Side-chain replacements in a minibinder against a Bacillales glyoxalase

The target was a glyoxalase from Bacillales.

Target sequence: MELKHINLTVDNIGETREFLQTYFDFTLKTEAGKNPEVLLGKDGFILTLMQGKDVSYPKTFHIGFPQKSKEDVDNIHTSLKVAGYKVPDPKVTPHGYTFYIKAPGNFMIEVLAFI

Starting binder sequence: QKLDFKVILKRKNVVTFNLDFRGKEYLAQLNRRKGISIEDDGDTTEVRAFILENWDEIWRRAQ

In silico complex, binder last:
Amino acid sequence: MELKHINLTVDNIGETREFLQTYFDFTLKTEAGKNPEVLLGKDGFILTLMQGKDVSYPKTFHIGFPQKSKEDVDNIHTSLKVAGYKVPDPKVTPHGYTFYIKAPGNFMIEVLAFI
Amino acid sequence: QKLDFKVILKRKNVVTFNLDFRGKEYLAQLNRRKGISIEDDGDTTEVRAFILENWDEIWRRAQ
Repeated sequence: MELKHINLTVDNIGETREFLQTYFDFTLKTEAGKNPEVLLGKDGFILTLMQGKDVSYPKTFHIGFPQKSKEDVDNIHTSLKVAGYKVPDPKVTPHGYTFYIKAPGNFMIEVLAFI
Repeated sequence: QKLDFKVILKRKNVVTFNLDFRGKEYLAQLNRRKGISIEDDGDTTEVRAFILENWDEIWRRAQ
């Protein structure tokens, strides 16, 4: 059994989709402006973005994108920082080399390399 | 001024690169939808104009 689908409710579907398409390799499979929008990730992963109002998440809620190396984590971090996103520097933890970014949909994204 | 840059990250709609322009290094990004971003506290008018002039060439060489 694989986990291959998550729904995230957001108050700004279009902005969240564009962010995920630009930096996290998602492709839009529905027409733009649908509710929900359906995004495809790597290996057939399905992310749905559903319209909500005043959406927030628990402080520790996040989705993760493992990378092959520390260099890949740094390159993504630099790319987001240059674009003007607020991105704390990556840190070494017991679980890996990681940083977090808040997506336009208000959920946290973790970008990490396993140690 | 020669176009002297190193690609940091390339995606379909964005390329992030380090550019040497007039003896200073700039971290910059082209976004097909949003245009040019540059990480710098100072005046970026000239380097932004240079990047814009070289937009197609940066994309071509970043492949």

All structures were predicted, and every change in binding was a computational model's judgment of those structures rather than a measurement.

The first mutant combined R11F and E39R. Binder R11 had formed a salt bridge with target D25, and binder E39 another with target K81. The mutant ranked about the same, so the starting design remained the parent sequence. F11 lay against target Y23 and D25, while R39 touched target V82 and K81, bringing like charges together. New packing may have offset the lost salt bridges.

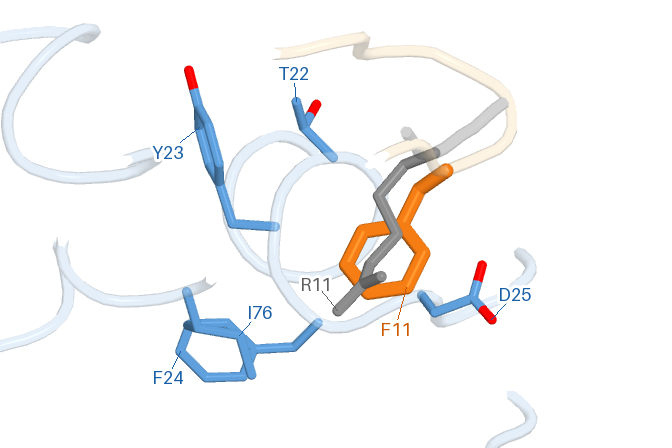
R11F is shown near target Y23 and D25, with the old side chain gray, the new one orange and target residues blue. Throughout, dashed lines are the polar contacts of just the one model drawn; a bond that most other predictions lack is treated as absent in the text.

R33F replaced a binder loop arginine that sat close to target R17. Predicted affinity was higher, and the mutant became the parent sequence. F33 rested on target E18 and Q21, and binder R11 and N13 gained hydrogen bonds to the target backbone, although binder E39 lost target K81. Packing a ring against the helix while relieving charge repulsion probably helped in this setting.

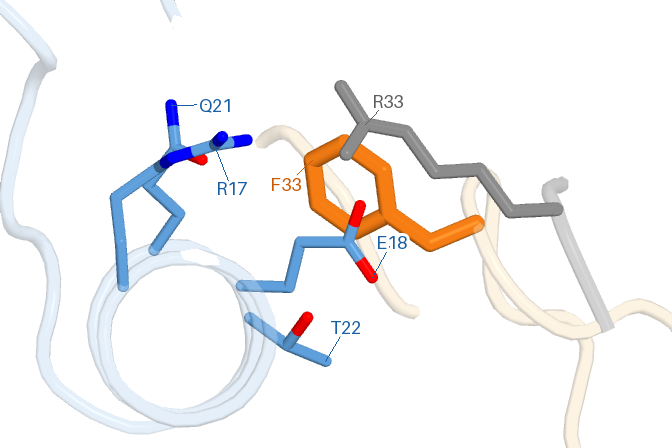
R33F is shown with target R17, E18, Q21 and T22.

V14S and N31G changed a binder valine that leaned on target T22 and an asparagine that grazed T22 and Y23. The pair was computed to be unfavorable and was dropped. S14 hydrogen-bonded to the backbone of target T22, while G31 made no lasting contact. Both sites lay in strands, so losing valine or introducing flexible glycine may have loosened the sheet.

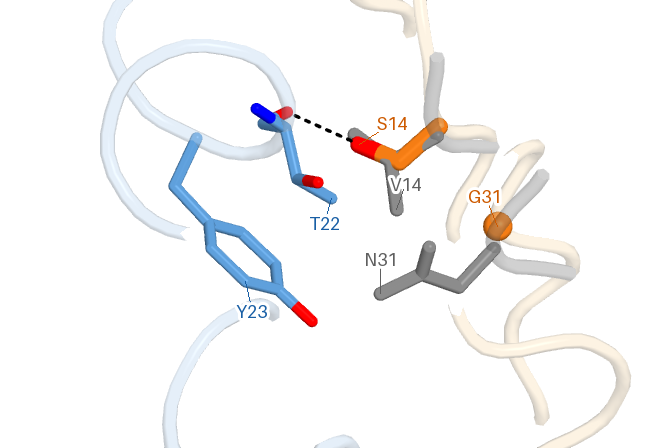
V14S and N31G appear beside target T22 and Y23.

The next mutant carried N13Y and L52Q. Binder N13, in a loop, had hydrogen-bonded to the backbone of target Q21, whereas L52, in the binder's helix, had no stable target contact. The mutant ranked better, and both replacements were kept. Y13 packed against target Q21 and Q52 stayed out of the interface, which suggested a benefit from the broad ring, though neither replacement was tested alone.

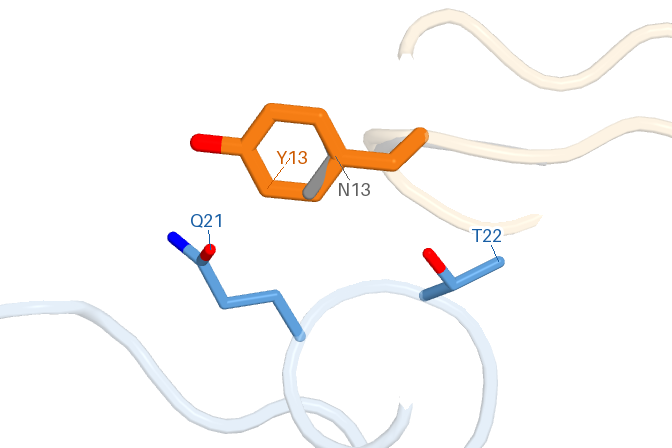
N13Y appears with target Q21 and T22.

R11K was paired with Y13Q. Binder R11 had bridged to target D25 and both touched Y23 and hydrogen-bonded to its backbone, while binder Y13 had covered target Q21. Predicted affinity was far lower, and the parent sequence stood. The mutant could not be placed reliably on the target, so no contacts could explain the loss. Lysine keeps the charge but offers fewer hydrogen bonds than arginine, and glutamine lacks a ring; either difference might have mattered.

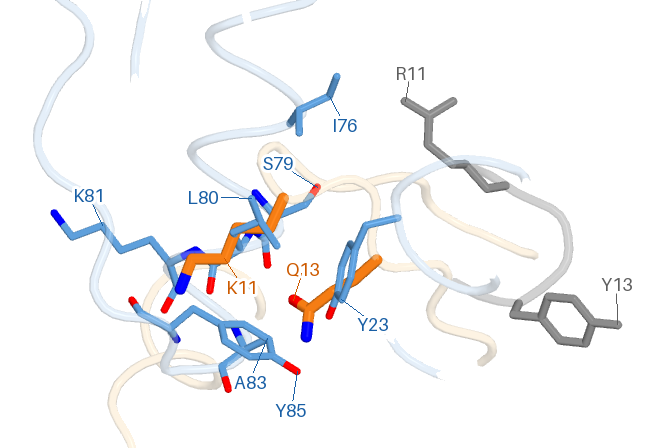
R11K and Y13Q are overlaid on the parent's pose, with target residues including Y23, I76 and S79.

Y13T and E39D shortened two binder side chains, one lying on target Q21 and the other on target K81 and V82. This mutant ranked far worse and was discarded. Its binding position was uncertain, leaving only the conjecture that the shorter side chains no longer reached their partners.

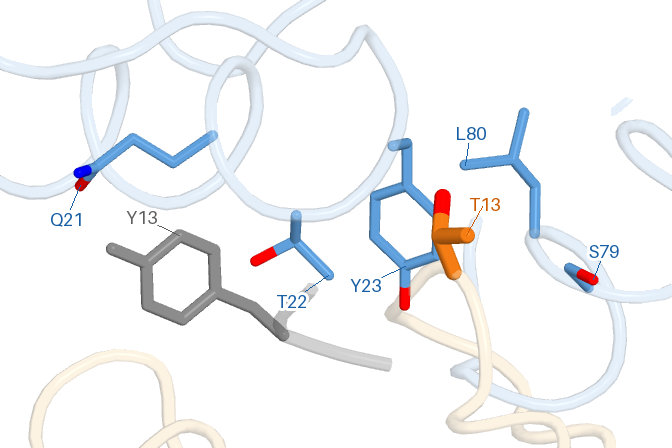
Y13T is overlaid on the parent's pose near target Q21, T22 and Y23.

F33R and E39A exchanged the binder ring on target E18 and Q21 for the original arginine and trimmed the side chain on target K81 and V82. Together they were expected to reduce affinity greatly, and neither was kept. No dependable model of the complex emerged. Giving up packing at two sites at once may have been too costly.

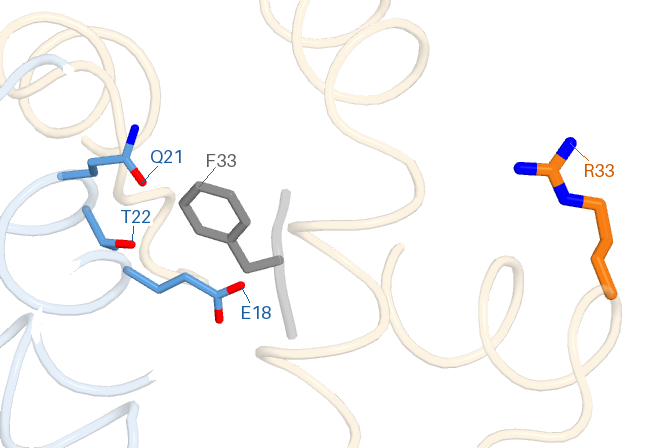
F33R is superimposed on the parent's pose beside target E18, Q21 and T22.

I8F altered a residue in the binder's first strand that touched target N75 and T78 and hydrogen-bonded to N75 through its own backbone. The mutant was far inferior by the score and was set aside. It had no trustworthy docked arrangement. Possibly the ring did not fit where the branched isoleucine had held the strand close to the target helix.

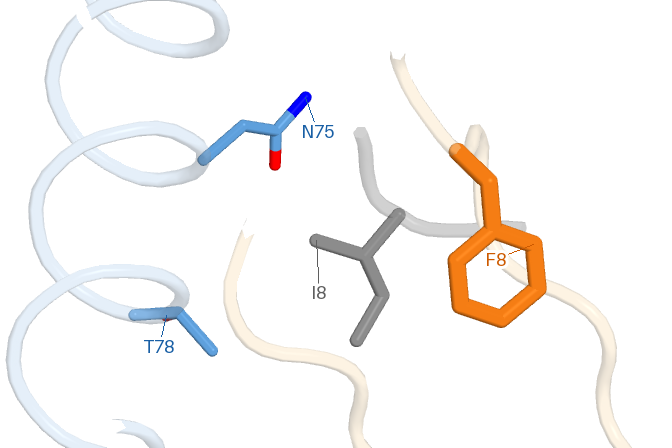
I8F is superimposed on the parent's pose beside target N75 and T78.

T16Y and L27I came together. Binder T16 had touched and hydrogen-bonded to target S79, and binder L27 had rested on target T78. The pair was computed to be strongly unfavorable and was rejected. Y16 contacted target T78 and S79 without the hydrogen bond, and I27 only brushed target V82. Binder I8 also lost its bond to target N75 and its contact with T78, as if the bulkier tyrosine or the differently branched isoleucine had shifted the sheet.

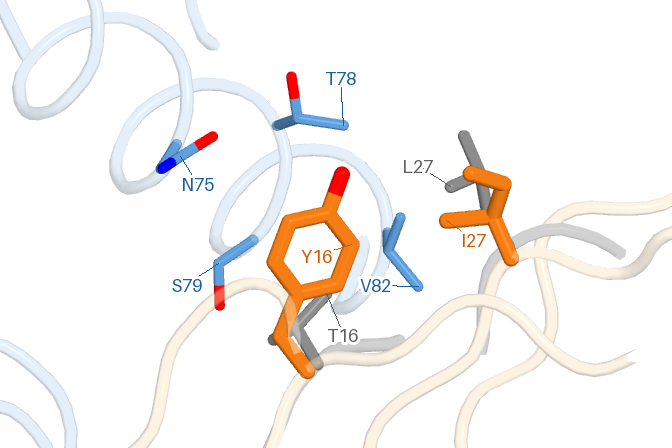
T16Y and L27I are drawn with target N75, T78, S79 and V82.

F33K put lysine in place of the binder ring on target E18 and Q21. Predicted affinity was lower, so phenylalanine stayed. K33 formed a salt bridge with target E18 but also approached the positive R17, while binder R11 and Y13 lost contacts with target Y23 and Q21, respectively. The salt bridge apparently did not repay the repulsion and lost packing.

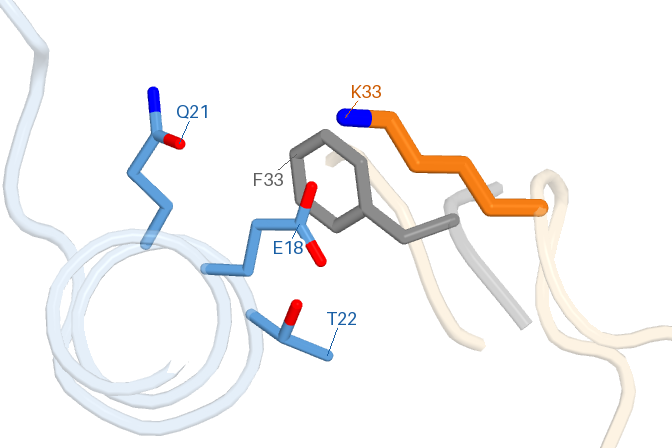
F33K is drawn with target E18, Q21 and T22.

L9F and E39L changed a binder leucine that skimmed target N75, I76 and S79 and the glutamate lying on target K81 and V82. The mutant was superior by the score and became the parent sequence. F9 packed against the residues that leucine had only skimmed, L39 kept the glutamate's partners, and binder Q29 gained a hydrogen bond to target S79, although binder R11 let go of target Y23. Better filling at position 9 and a more hydrophobic neighbor for target V82 could both have contributed.

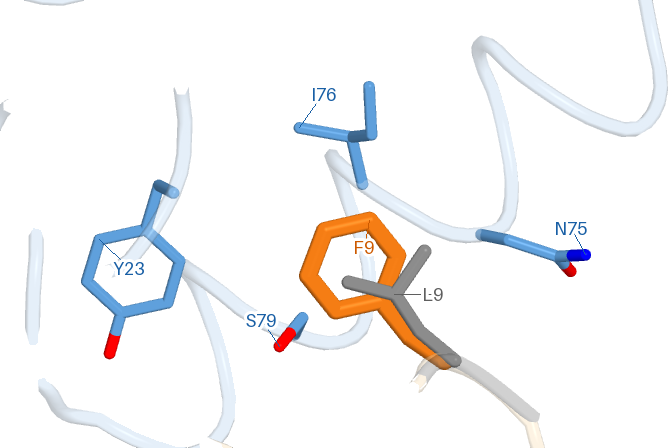
L9F is shown among target Y23, N75, I76 and S79.

In R11G with K34R, the replaced binder residues were the arginine paired with target D25 and a lysine in marginal contact with target Y85. The mutant ranked worse and was not retained. G11 barely reached target T22, and R34 had no steady partner. Binder K12 and Y13 made new contacts around target Q21 and T22, but binder F33 came off E18 and Q21. Loss of the salt bridge and added flexibility may have rearranged this side of the interface.

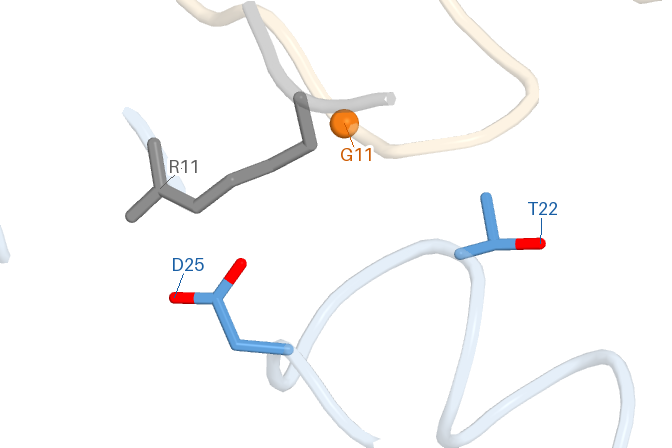
R11G is shown with target T22 and D25.

F33R was then tried alone, again removing the binder ring from target E18 and Q21. Predicted affinity was essentially unchanged, and the parent sequence kept F33. This time R33 lay along target E18, formed a salt bridge with it and hydrogen-bonded to Q21 and T22. Arginine could apparently match the ring when it found these partners, so its value seemed to depend on the rest of the binder.

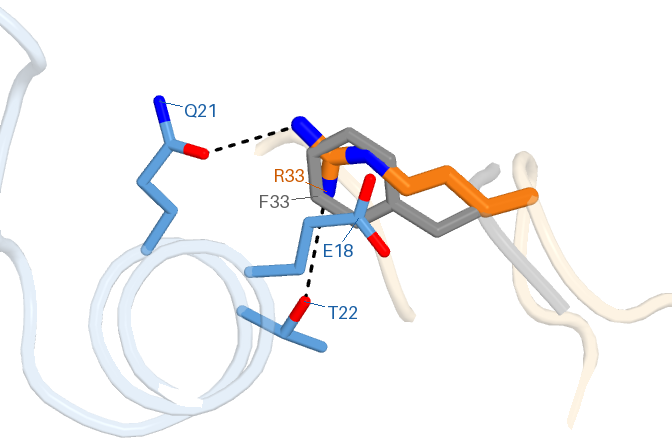
F33R appears beside target E18, Q21 and T22.

R22G and S37A involved a binder loop arginine with no stable target contact and a strand serine touching target V82. The pair was computed to be roughly neutral and was not adopted. G22 remained out of contact and A37 still touched target V82, suggesting that the serine hydroxyl added little.

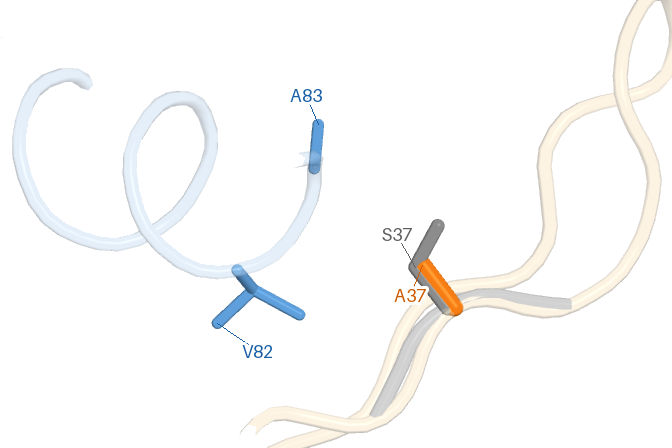
S37A appears beside target V82 and A83.

Another mutant joined S37A, at the same contact with target V82, to K10Y, at a binder strand position lacking a steady partner. It ranked level with the parent sequence, which was retained. A37 again met target V82, and Y10 did not engage the target, consistent with a largely unaltered interface.

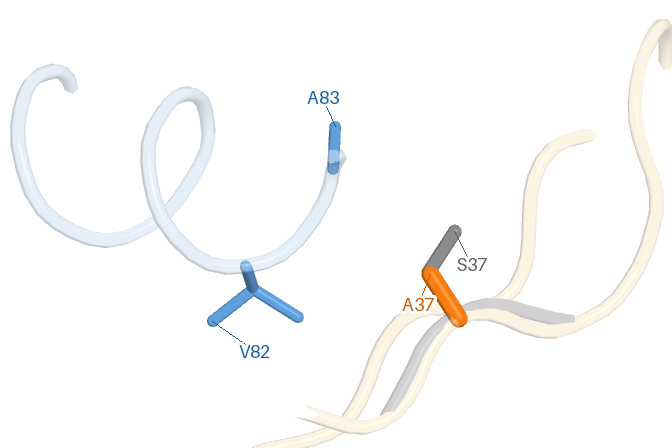
S37A in this mutant is drawn with target V82 and A83.

F9D placed a carboxylate where the binder ring had covered target N75, I76 and S79. The replacement was expected to reduce affinity and was dropped. D9 touched target N75 and hydrogen-bonded to S79 but left I76, and binder Q29 lost its own bond to S79. A short, charged side chain was probably a poor cover for this partly hydrophobic patch.

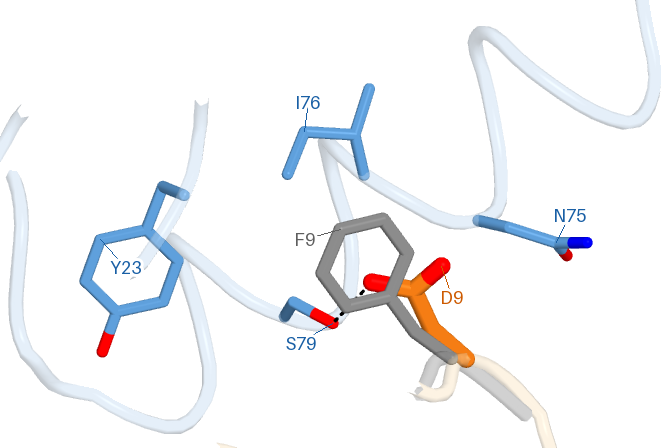
F9D is drawn among target Y23, N75, I76 and S79.

K10Y returned with V14A. Binder K10 had no lasting target contact, and binder V14 had pressed on target T22. Predicted affinity was higher, and both replacements were kept. Y10 still had no partner and A14 only grazed target T22, which binder Y13 now packed against. Binder F9 lost target N75, and binder Q29 lost a hydrogen bond to target S79. Since K10Y had brought no gain alongside S37A, alanine making room for Y13 was a plausible explanation, though V14A was never isolated.

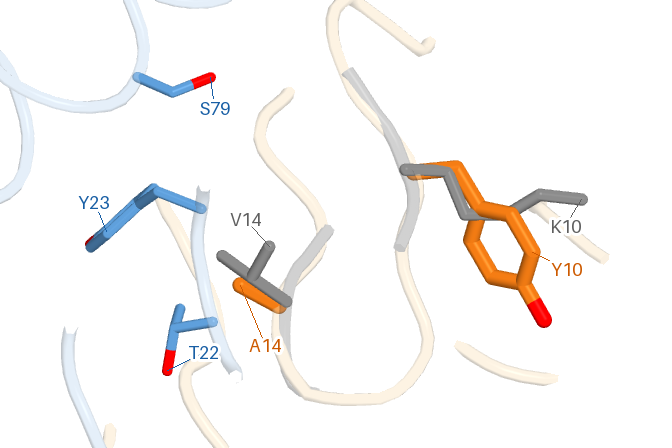
V14A and K10Y are shown with target T22, Y23 and S79.

That mutant was the best design overall, carrying L9F, K10Y, N13Y, V14A, R33F, E39L and L52Q. It ranked far better than the start, and its interface was predicted with confidence.

Final binder sequence: QKLDFKVIFYRKYAVTFNLDFRGKEYLAQLNRFKGISILDDGDTTEVRAFIQENWDEIWRRAQ

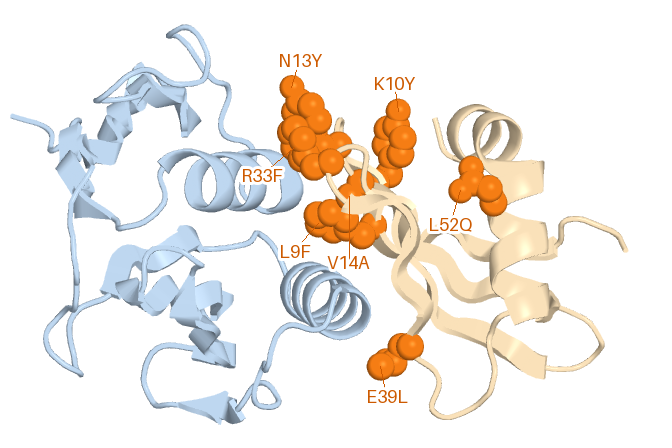
The whole final complex is shown with the target pale blue, the binder pale orange and side chains that differ from the start as orange spheres.

Along the target helix from N75 to V82, the predictions favored a closely fitted binder sheet: isoleucine at 8 with its backbone bonded to target N75, phenylalanine at 9 over target Y23, I76 and S79, and leucines at 27 and 39 on target T78 and on K81 and V82, respectively. Binder T16 and Q29 supplied hydrogen bonds around target S79 and Y23, and a small serine or alanine sufficed at 37. Around target E18 to D25, they favored aromatic rings at binder positions 13 and 33, alanine at 14, and arginine at 11 paired with D25, although arginine at 33 or phenylalanine at 11 was tolerated in some combinations.

The predictions disfavored phenylalanine at binder position 8, aspartate at 9 and lysine at 33. With less certainty, because the replacements came in pairs, they also argued against tyrosine at 16, smaller polar residues in place of Y13, and glycine at strand positions 11 and 31.